Mutations in a nanobody against a DUF488 domain-containing protein

The target was a DUF488 domain-containing protein: MNIKLKRTYDAPEANDGYRVLVDRLWPRGIKKENLHADEWAKTIAPTTECRKTFNHDPERFDSFVSTYTAELNSNPDAETFVEQLKKLDLTTVTLLFSDKDTKYNNAVVLKKWLESKLK

The starting nanobody, numbered sequentially along its chain, was: EVQLVESGGGLVEAGGSLRLSCVASGLDLSDYNLAWFRQVPGQEREFVSHITRGTGSTYYADSVKGRFTISRDNAKNAMYLQMNELKPDDTAVYYCAAKDISTLDFRAPESYSFWGQGTQVTVSS

Co-folded model of the target and the binder:
């Protein structure tokens, strides 16, 4: 399974495959019909407290990785999401995120976590 | 008022085919993930098939895989289930359902907010 990352504000492409919004909040300024998401994995996004502590600060990213990974490991919905991806027999999954920073964001952490679970 | 209305059920001999339709009013199906469930009296609703709104990715219960095909037509605000090679075990009331994309577990009936009233499919031996 190939896992891609794409900002919610970037255009959908045919090779995106299964498109999943992985933020807790809906992207500002995008109507539901325009996002073209197959799923909104809202309940596996970082908690509000985890997100606020990180505050989009790259210097806090290592701490954020630890905290968000621990949230994923203890979240039954994250386990359900992994099982659903396995059953869908997908070639490509694209994680949609709104953060302007394409290197230091929640989708990067989730991708690594999913890759470890889908082996 | 939201209504999902199934049609196309009936009596068919084993090995035969039926095509079920689900047409919505008061709801734009293009905004939802869609599924078929079925129910035998005295049993819980059983997941049959699912189709997503975005990519149209499909999933089938093992018992129907290879025989049933789910599809959607957003222009007609409709969803379909083509059922081939029908078996007596496929006898049930078939329900269409629509789910918000924010609810997980597309195989669980409790994930779905909108339901049709069902159409009877009876497969004779």
């Amino acid at each position: 399974m190939n896992i891609k990352l794409k900002r919610t504000y970037d255009a959908p492409e045919a090779n995106d495959g299964y498109r999943v919004l992985v933020d807790r909040l809906w992207p500002r300024g995008i109507k539901k019909e325009n996002l073209h998401a197959d799923e909104w994995a809202k309940t596996i996004a970082p908690t509000t407290e985890c997100r606020k502590t990180f505050n989009h600060d790259p210097e806090r990213f290592d701490s954020f990785v630890s905290t968000y990974t621990a949230e994923l490991n203890s979240n039954p919905d994250a386990e359900t999401f992994v099982e659903q991806l396995k059953k869908l027999d997908l070639t490509t999954v694209t994680l949609l995120f709104s953060d302007k920073d394409t290197k230091y964001n929640n989708a990067v952490v989730l991708k690594k976590w999913l890759e470890s679970k889908l082996k | 008022e939201v209504q999902l209305v199934e049609s196309g059920g009936g009596l068919v001999e084993a090995g035969g085919s039926l095509r079920l339709s689900c047409v919505a009013s008061g709801l734009d199906l293009s905004d939802y993930n869609l599924a078929w469930f079925r129910q035998v009296p005295g049993q819980e609703r059983e997941f049959v098939s699912h189709i997503t709104r975005g990519t149209g990715s499909t999933y089938y219960a093992d018992s129907v895989k290879g025989r049933f095909t789910i599809s959607r037509d957003n222009a007609k605000n409709a969803m379909y289930l083509q059922m081939n090679e029908l078996k007596p075990d496929d006898t049930a009331v078939y329900y269409c359902a629509a789910k918000d994309i924010s609810t997980l577990d597309f195989r669980a009936p409790e994930s779905y907010s909108f339901w049709g009233q069902g159409t009877q499919v009876t497969v004779s031996s």

All structures and binding effects here are model predictions, not experimental findings.

According to the prediction, the T52->N + T103->V design bound worse than the starting nanobody. T52 in CDR2 had rested against target Y18 and D38 and hydrogen-bonded to D38, whereas T103 in CDR3 had no stable contact. The variant could not be placed reliably, and the starting design remained the lead.

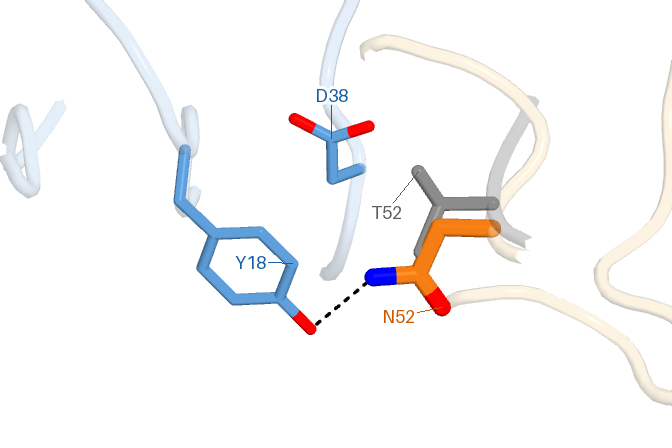
T52->N beside target Y18 and D38, with the old side chain gray, the new one orange and target residues blue. The close-ups each come from a single predicted structure, whose polar contacts are dashed; some don't hold up in repeat predictions, and the text doesn't count them.

With T103->V + S113->G, predicted affinity rose greatly. Neither CDR3 position held a steady contact before or after, and binder D100 lost its salt bridge to target K32, so the contacts did not explain the gain. This became the current lead, and its tolerance of V103 cast suspicion on N52 in the previous design.

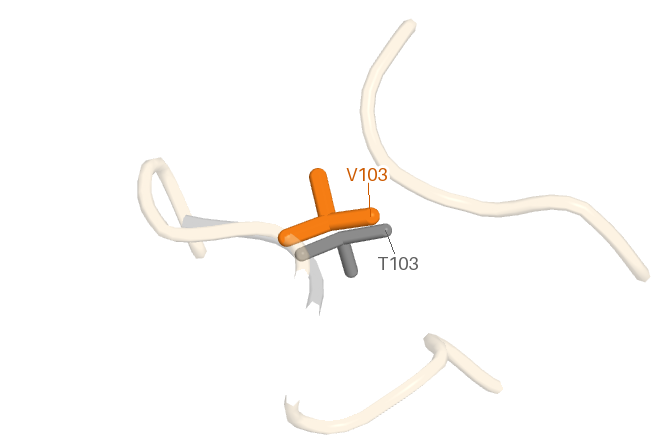
T103->V, with no target residue near enough to draw.

Carrying S102->F + R107->Q in CDR3, the binder formed a weaker modelled interaction than the current lead. F102 lay against target W40 as serine had, and Q107 replaced a like-charge pairing with target K87 by a hydrogen bond. In CDR2, however, T52 let go of target D38, while R53 formed a salt bridge with it and came near the positive target R19. Neither mutation was kept.

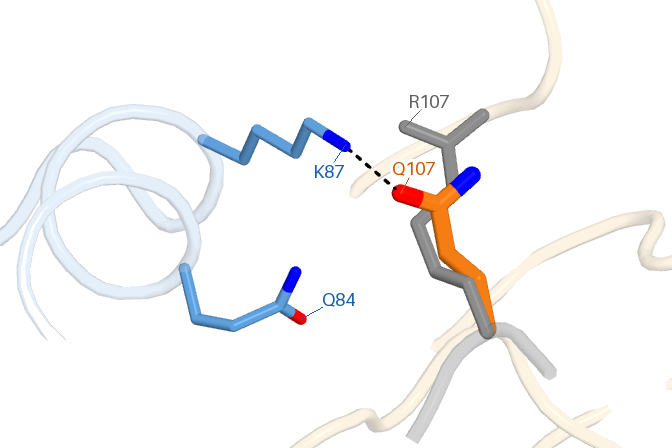
R107->Q with target Q84 and K87.

The G56->R + I101->D design was predicted to bind far worse than the current lead. G56 in CDR2 had only grazed target D38, but I101 in CDR3 had packed against target W40 and shared a backbone hydrogen bond with it. No reliable pose emerged. Aspartate may have been poorly suited to a site beside tryptophan and the acidic target D38 and E39.

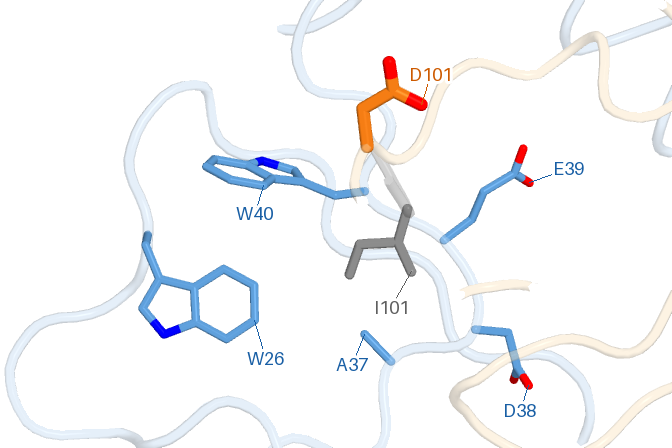
I101->D laid onto the earlier pose, with target W26, A37, D38, E39 and W40.

As a result of G56->T + Y59->K, much of the predicted affinity was lost. The ring of Y59 in CDR2 had covered target K87 and L88. Lysine would remove that broad surface and bring a positive charge toward K87, though the uncertain pose left the loss of glycine equally open to blame.

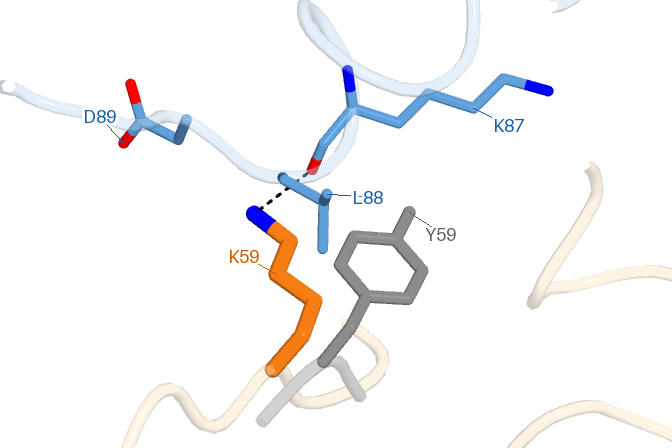
Y59->K near target K87, L88 and D89.

With D100->Q + R107->Q, the computed interaction roughly matched that of the current lead. D100 had only brushed target K32, and Q100 made no lasting contact. Q107 again hydrogen-bonded to target K87, and binder T52 again left target D38. Since those shifts were tolerated here, F102 looked the likelier cause of the earlier decline. The lead was unchanged.

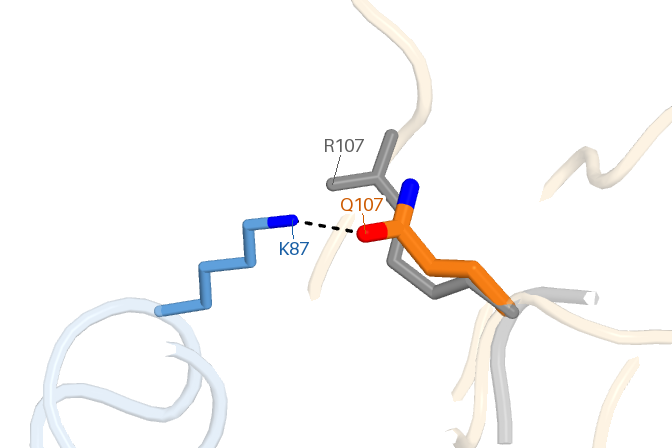
R107->Q facing target K87.

The prediction had the I101->H + F106->T design binding far worse than the current lead. Both mutations replaced hydrophobic CDR3 side chains with more polar ones: I101 had sat against target W40, and F106 against target Q84 and L88. The pose became unreliable, plausibly because both ends of this CDR3 contact stretch were disturbed.

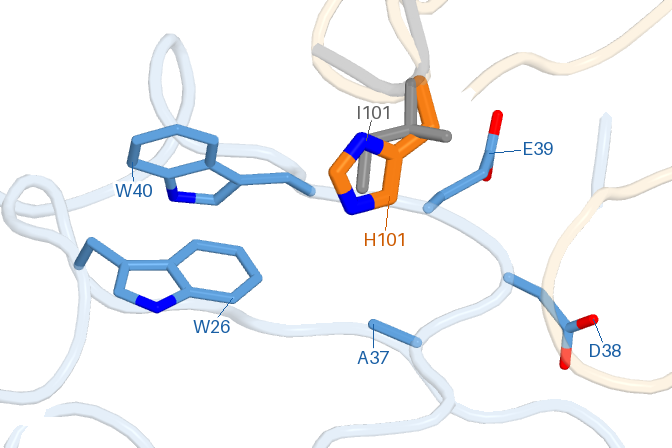
I101->H among target W26, A37, D38, E39 and W40.

Following S57->I + F106->H, predicted affinity was about unchanged. In CDR2, I57 kept serine's contact with target Y18 and also reached target L90. H106 retained the backbone hydrogen bond to target Q84 and added one from its side chain, but no longer touched target L88. Gained and lost nonpolar contact may have cancelled, and the pair was not adopted.

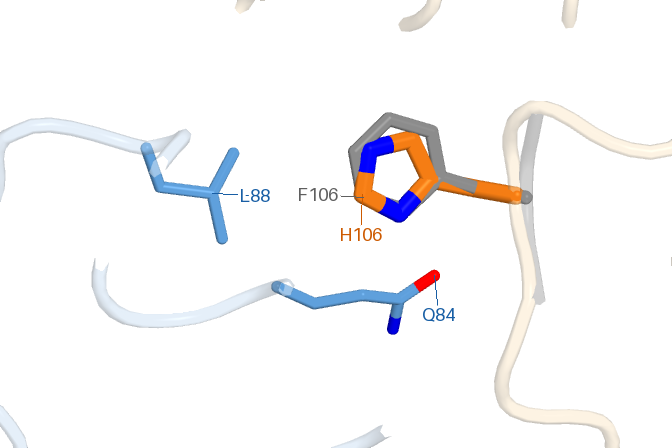
F106->H with target Q84 and L88.

Bearing T52->S + S57->D, the binder made a much weaker modelled interaction than the current lead and had no dependable pose. Serine preserved the hydroxyl with which T52 had bonded to target D38, but lacked its methyl group for packing. Aspartate put a charge where S57 had met target Y18. Either could have been responsible.

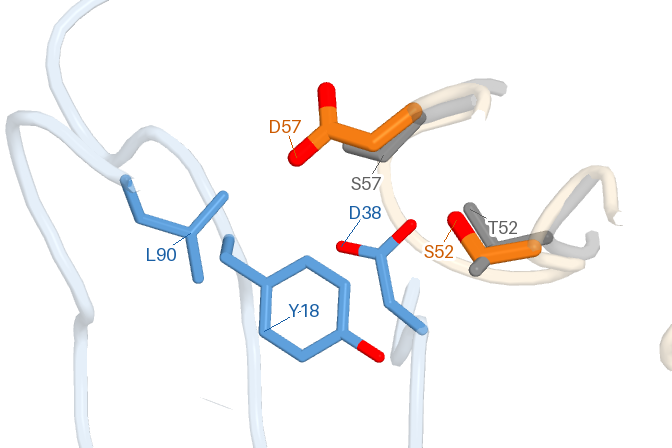
T52->S + S57->D laid onto the earlier pose, with target Y18, D38 and L90.

The S102->Y + F106->L design was expected to bind far worse than the current lead. Its placement was uncertain. Tyrosine may have been too bulky where S102 had lain against target W40, in keeping with the phenylalanine result. Leucine, though hydrophobic, also lacked the flat ring that F106 had presented to target Q84 and L88.

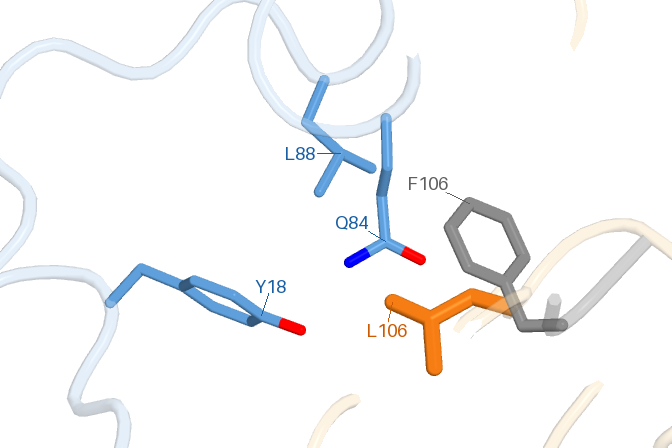
F106->L near target Y18, Q84 and L88.

With T52->E + G56->D, computed affinity fell steeply. Both positions had bordered target D38, and T52 had hydrogen-bonded to it. No convincing pose was found, but repulsion between the new carboxylates and D38 was a reasonable explanation.

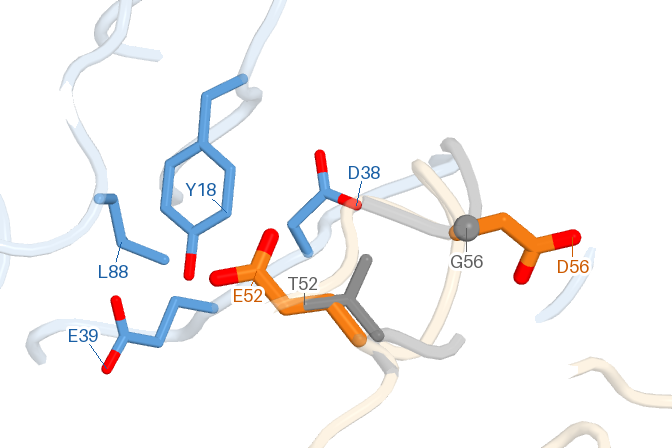
T52->E + G56->D laid onto the earlier pose, with target Y18, D38, E39 and L88.

Carrying G54->F + S57->D in CDR2, the binder interacted far more weakly in the model than the current lead. G54 had skimmed target H36, A37 and D38, while F54 pressed against target R19 and H36 and made a backbone hydrogen bond to D38. D57 traded target Y18 for L90. Despite the added contacts, a charge against leucine or strain from replacing glycine may have been costly.

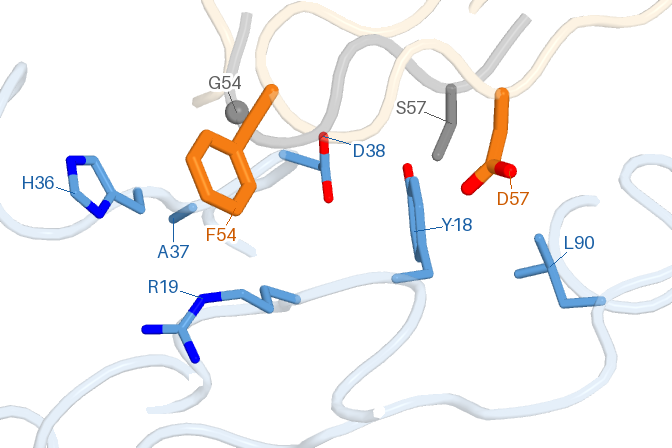
G54->F + S57->D with target Y18, R19, H36, A37, D38 and L90.

According to the prediction, the S57->M + R107->L design bound better than the current lead. M57 extended serine's contact with target Y18 to include L90. L107 still lay against target K87, but without arginine's competing positive charge. Both changes made chemical sense, though neither was tested alone, and they were carried forward together.

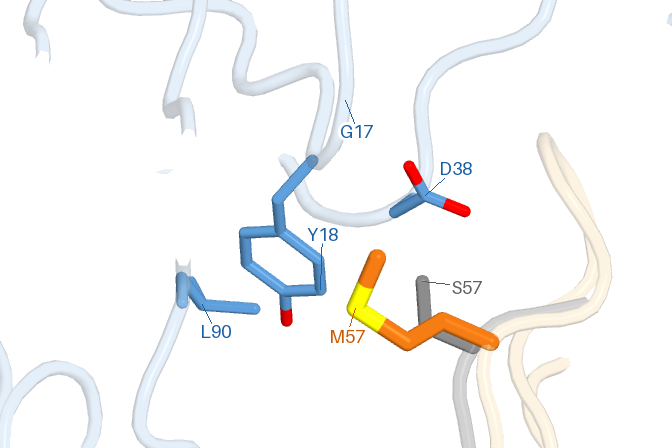
S57->M with target G17, Y18, D38 and L90.

As a result of G54->H + F106->S, predicted affinity dropped far below that of the new lead. H54 kept glycine's backbone hydrogen bond to target D38 and added contact with target H36. S106 hydrogen-bonded to target Q84 but gave up the ring's packing on Q84 and L88. That lost surface, or bulk at position 54 again, could account for the decline.

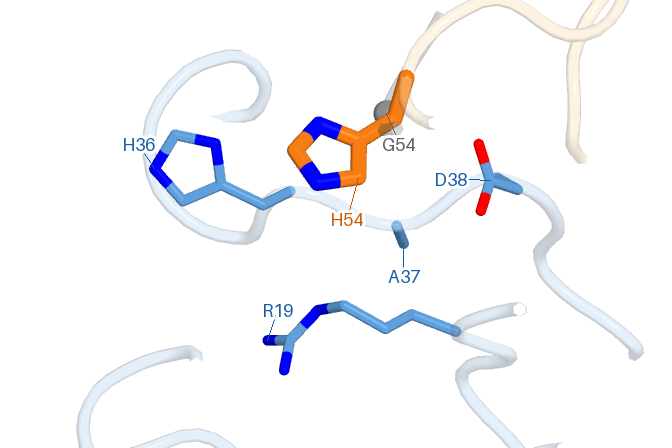
G54->H with target R19, H36, A37 and D38.

With R53->M + M57->I in CDR2, the binder formed a stronger modelled interaction than the current lead. R53 had hydrogen-bonded to the backbone of target K32 and A37, whereas M53 packed against K32, a neutral neighbor that may have suited the lysine better. I57 touched target Y18 and L90 as methionine had. Binder D31 also gained a backbone hydrogen bond to K32, and I101 reached target W26. This design took over as lead.

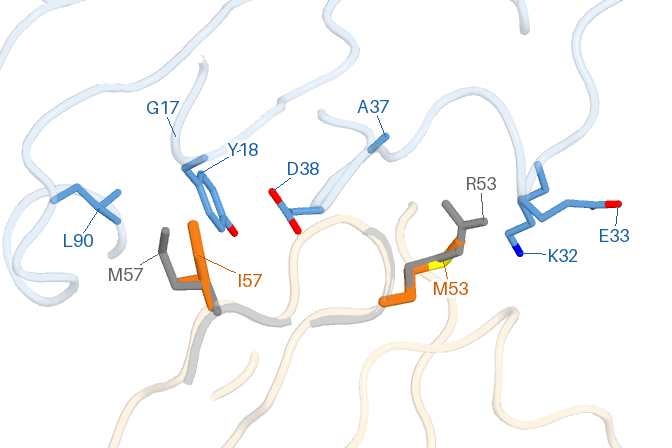
R53->M + M57->I with target G17, Y18, K32, E33, A37, D38 and L90.

The T52->N + L107->Q design was predicted to bind far worse than the current lead and could not be positioned with confidence. It replaced the threonine bonded to target D38 and the leucine resting on target K87. Because Q107 had been tolerated once and N52 had accompanied an earlier decline, asparagine was the likelier cause.

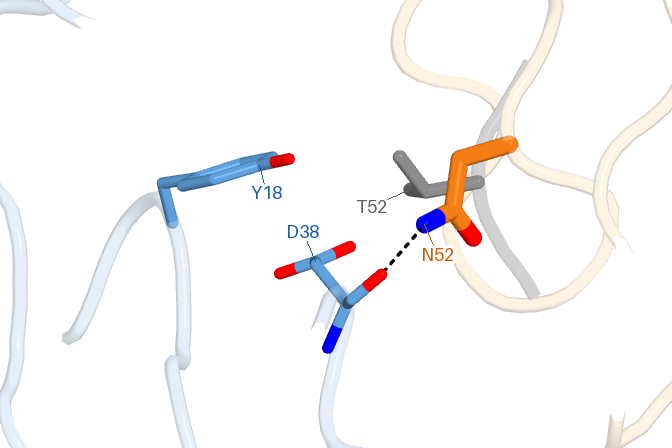
T52->N with target Y18 and D38.

Following Y59->P + I101->A, predicted affinity was sharply reduced. P59 still touched target L88 but lost K87. A101 kept the backbone hydrogen bond to target W40 while giving up isoleucine's packing on target W26, K32, E39 and W40. That bond evidently could not make up for these side-chain changes, and the lead stood.

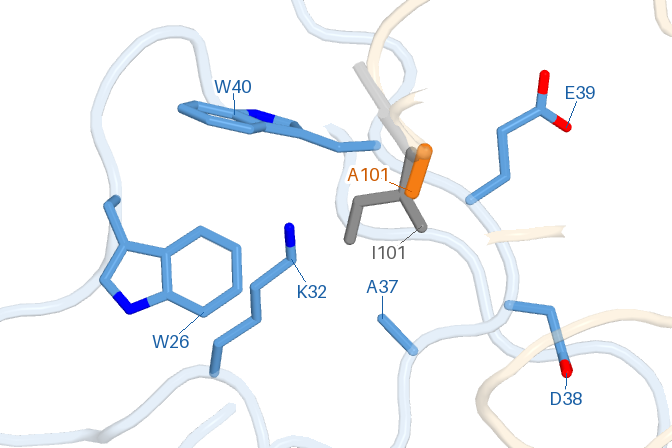
I101->A with target W26, K32, A37, D38, E39 and W40.

The best design overall carried R53->M + S57->I + T103->V + R107->L + S113->G. It was predicted to bind far better than the start, with a confidently modelled interface, and its sequence was: EVQLVESGGGLVEAGGSLRLSCVASGLDLSDYNLAWFRQVPGQEREFVSHITMGTGITYYADSVKGRFTISRDNAKNAMYLQMNELKPDDTAVYYCAAKDISVLDFLAPESYGFWGQGTQVTVSS

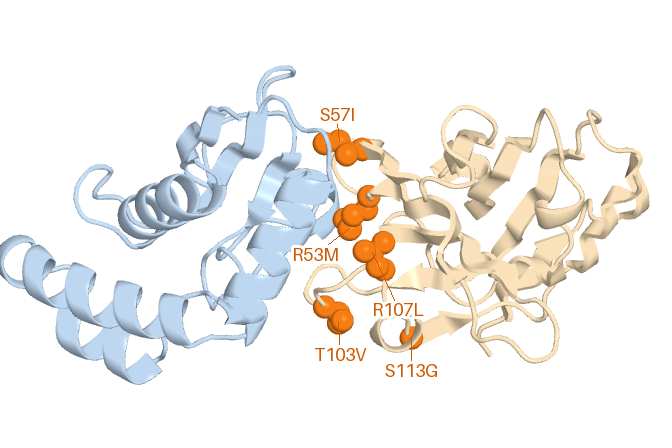
The final complex, with the target pale blue, the binder pale orange and side chains that differ from the start as orange spheres.

For this target, the predictions favored a small, uncharged CDR2 setting around target D38. Binder T52, G54 and T55 hydrogen-bonded to it, and N33 in CDR1 bonded to its backbone. Every design that replaced T52, G54 or G56 fared worse. The other main anchors appeared to be hydrophobic: I101 at target W26 and W40, with its backbone bonded to W40, F106 at target Q84 and L88, and Y59 at target K87 and L88. Only histidine, alongside I57, stood in for F106 without a predicted loss.

Around these anchors, the predictions favored methionine or isoleucine at 57 to span target Y18 and L90, and nonpolar residues in place of arginine at 53 and 107, beside target K32 and K87. V103 and G113 were worth keeping together, although their benefit was unexplained. The salt bridge from D100 to target K32, present in the final design, seemed dispensable. The models argued against acidic residues at 52, 56 and 57, aromatic rings at 54 and 102, and smaller or polar replacements for I101. Since mutations always came in pairs, these preferences for single positions remained inferences.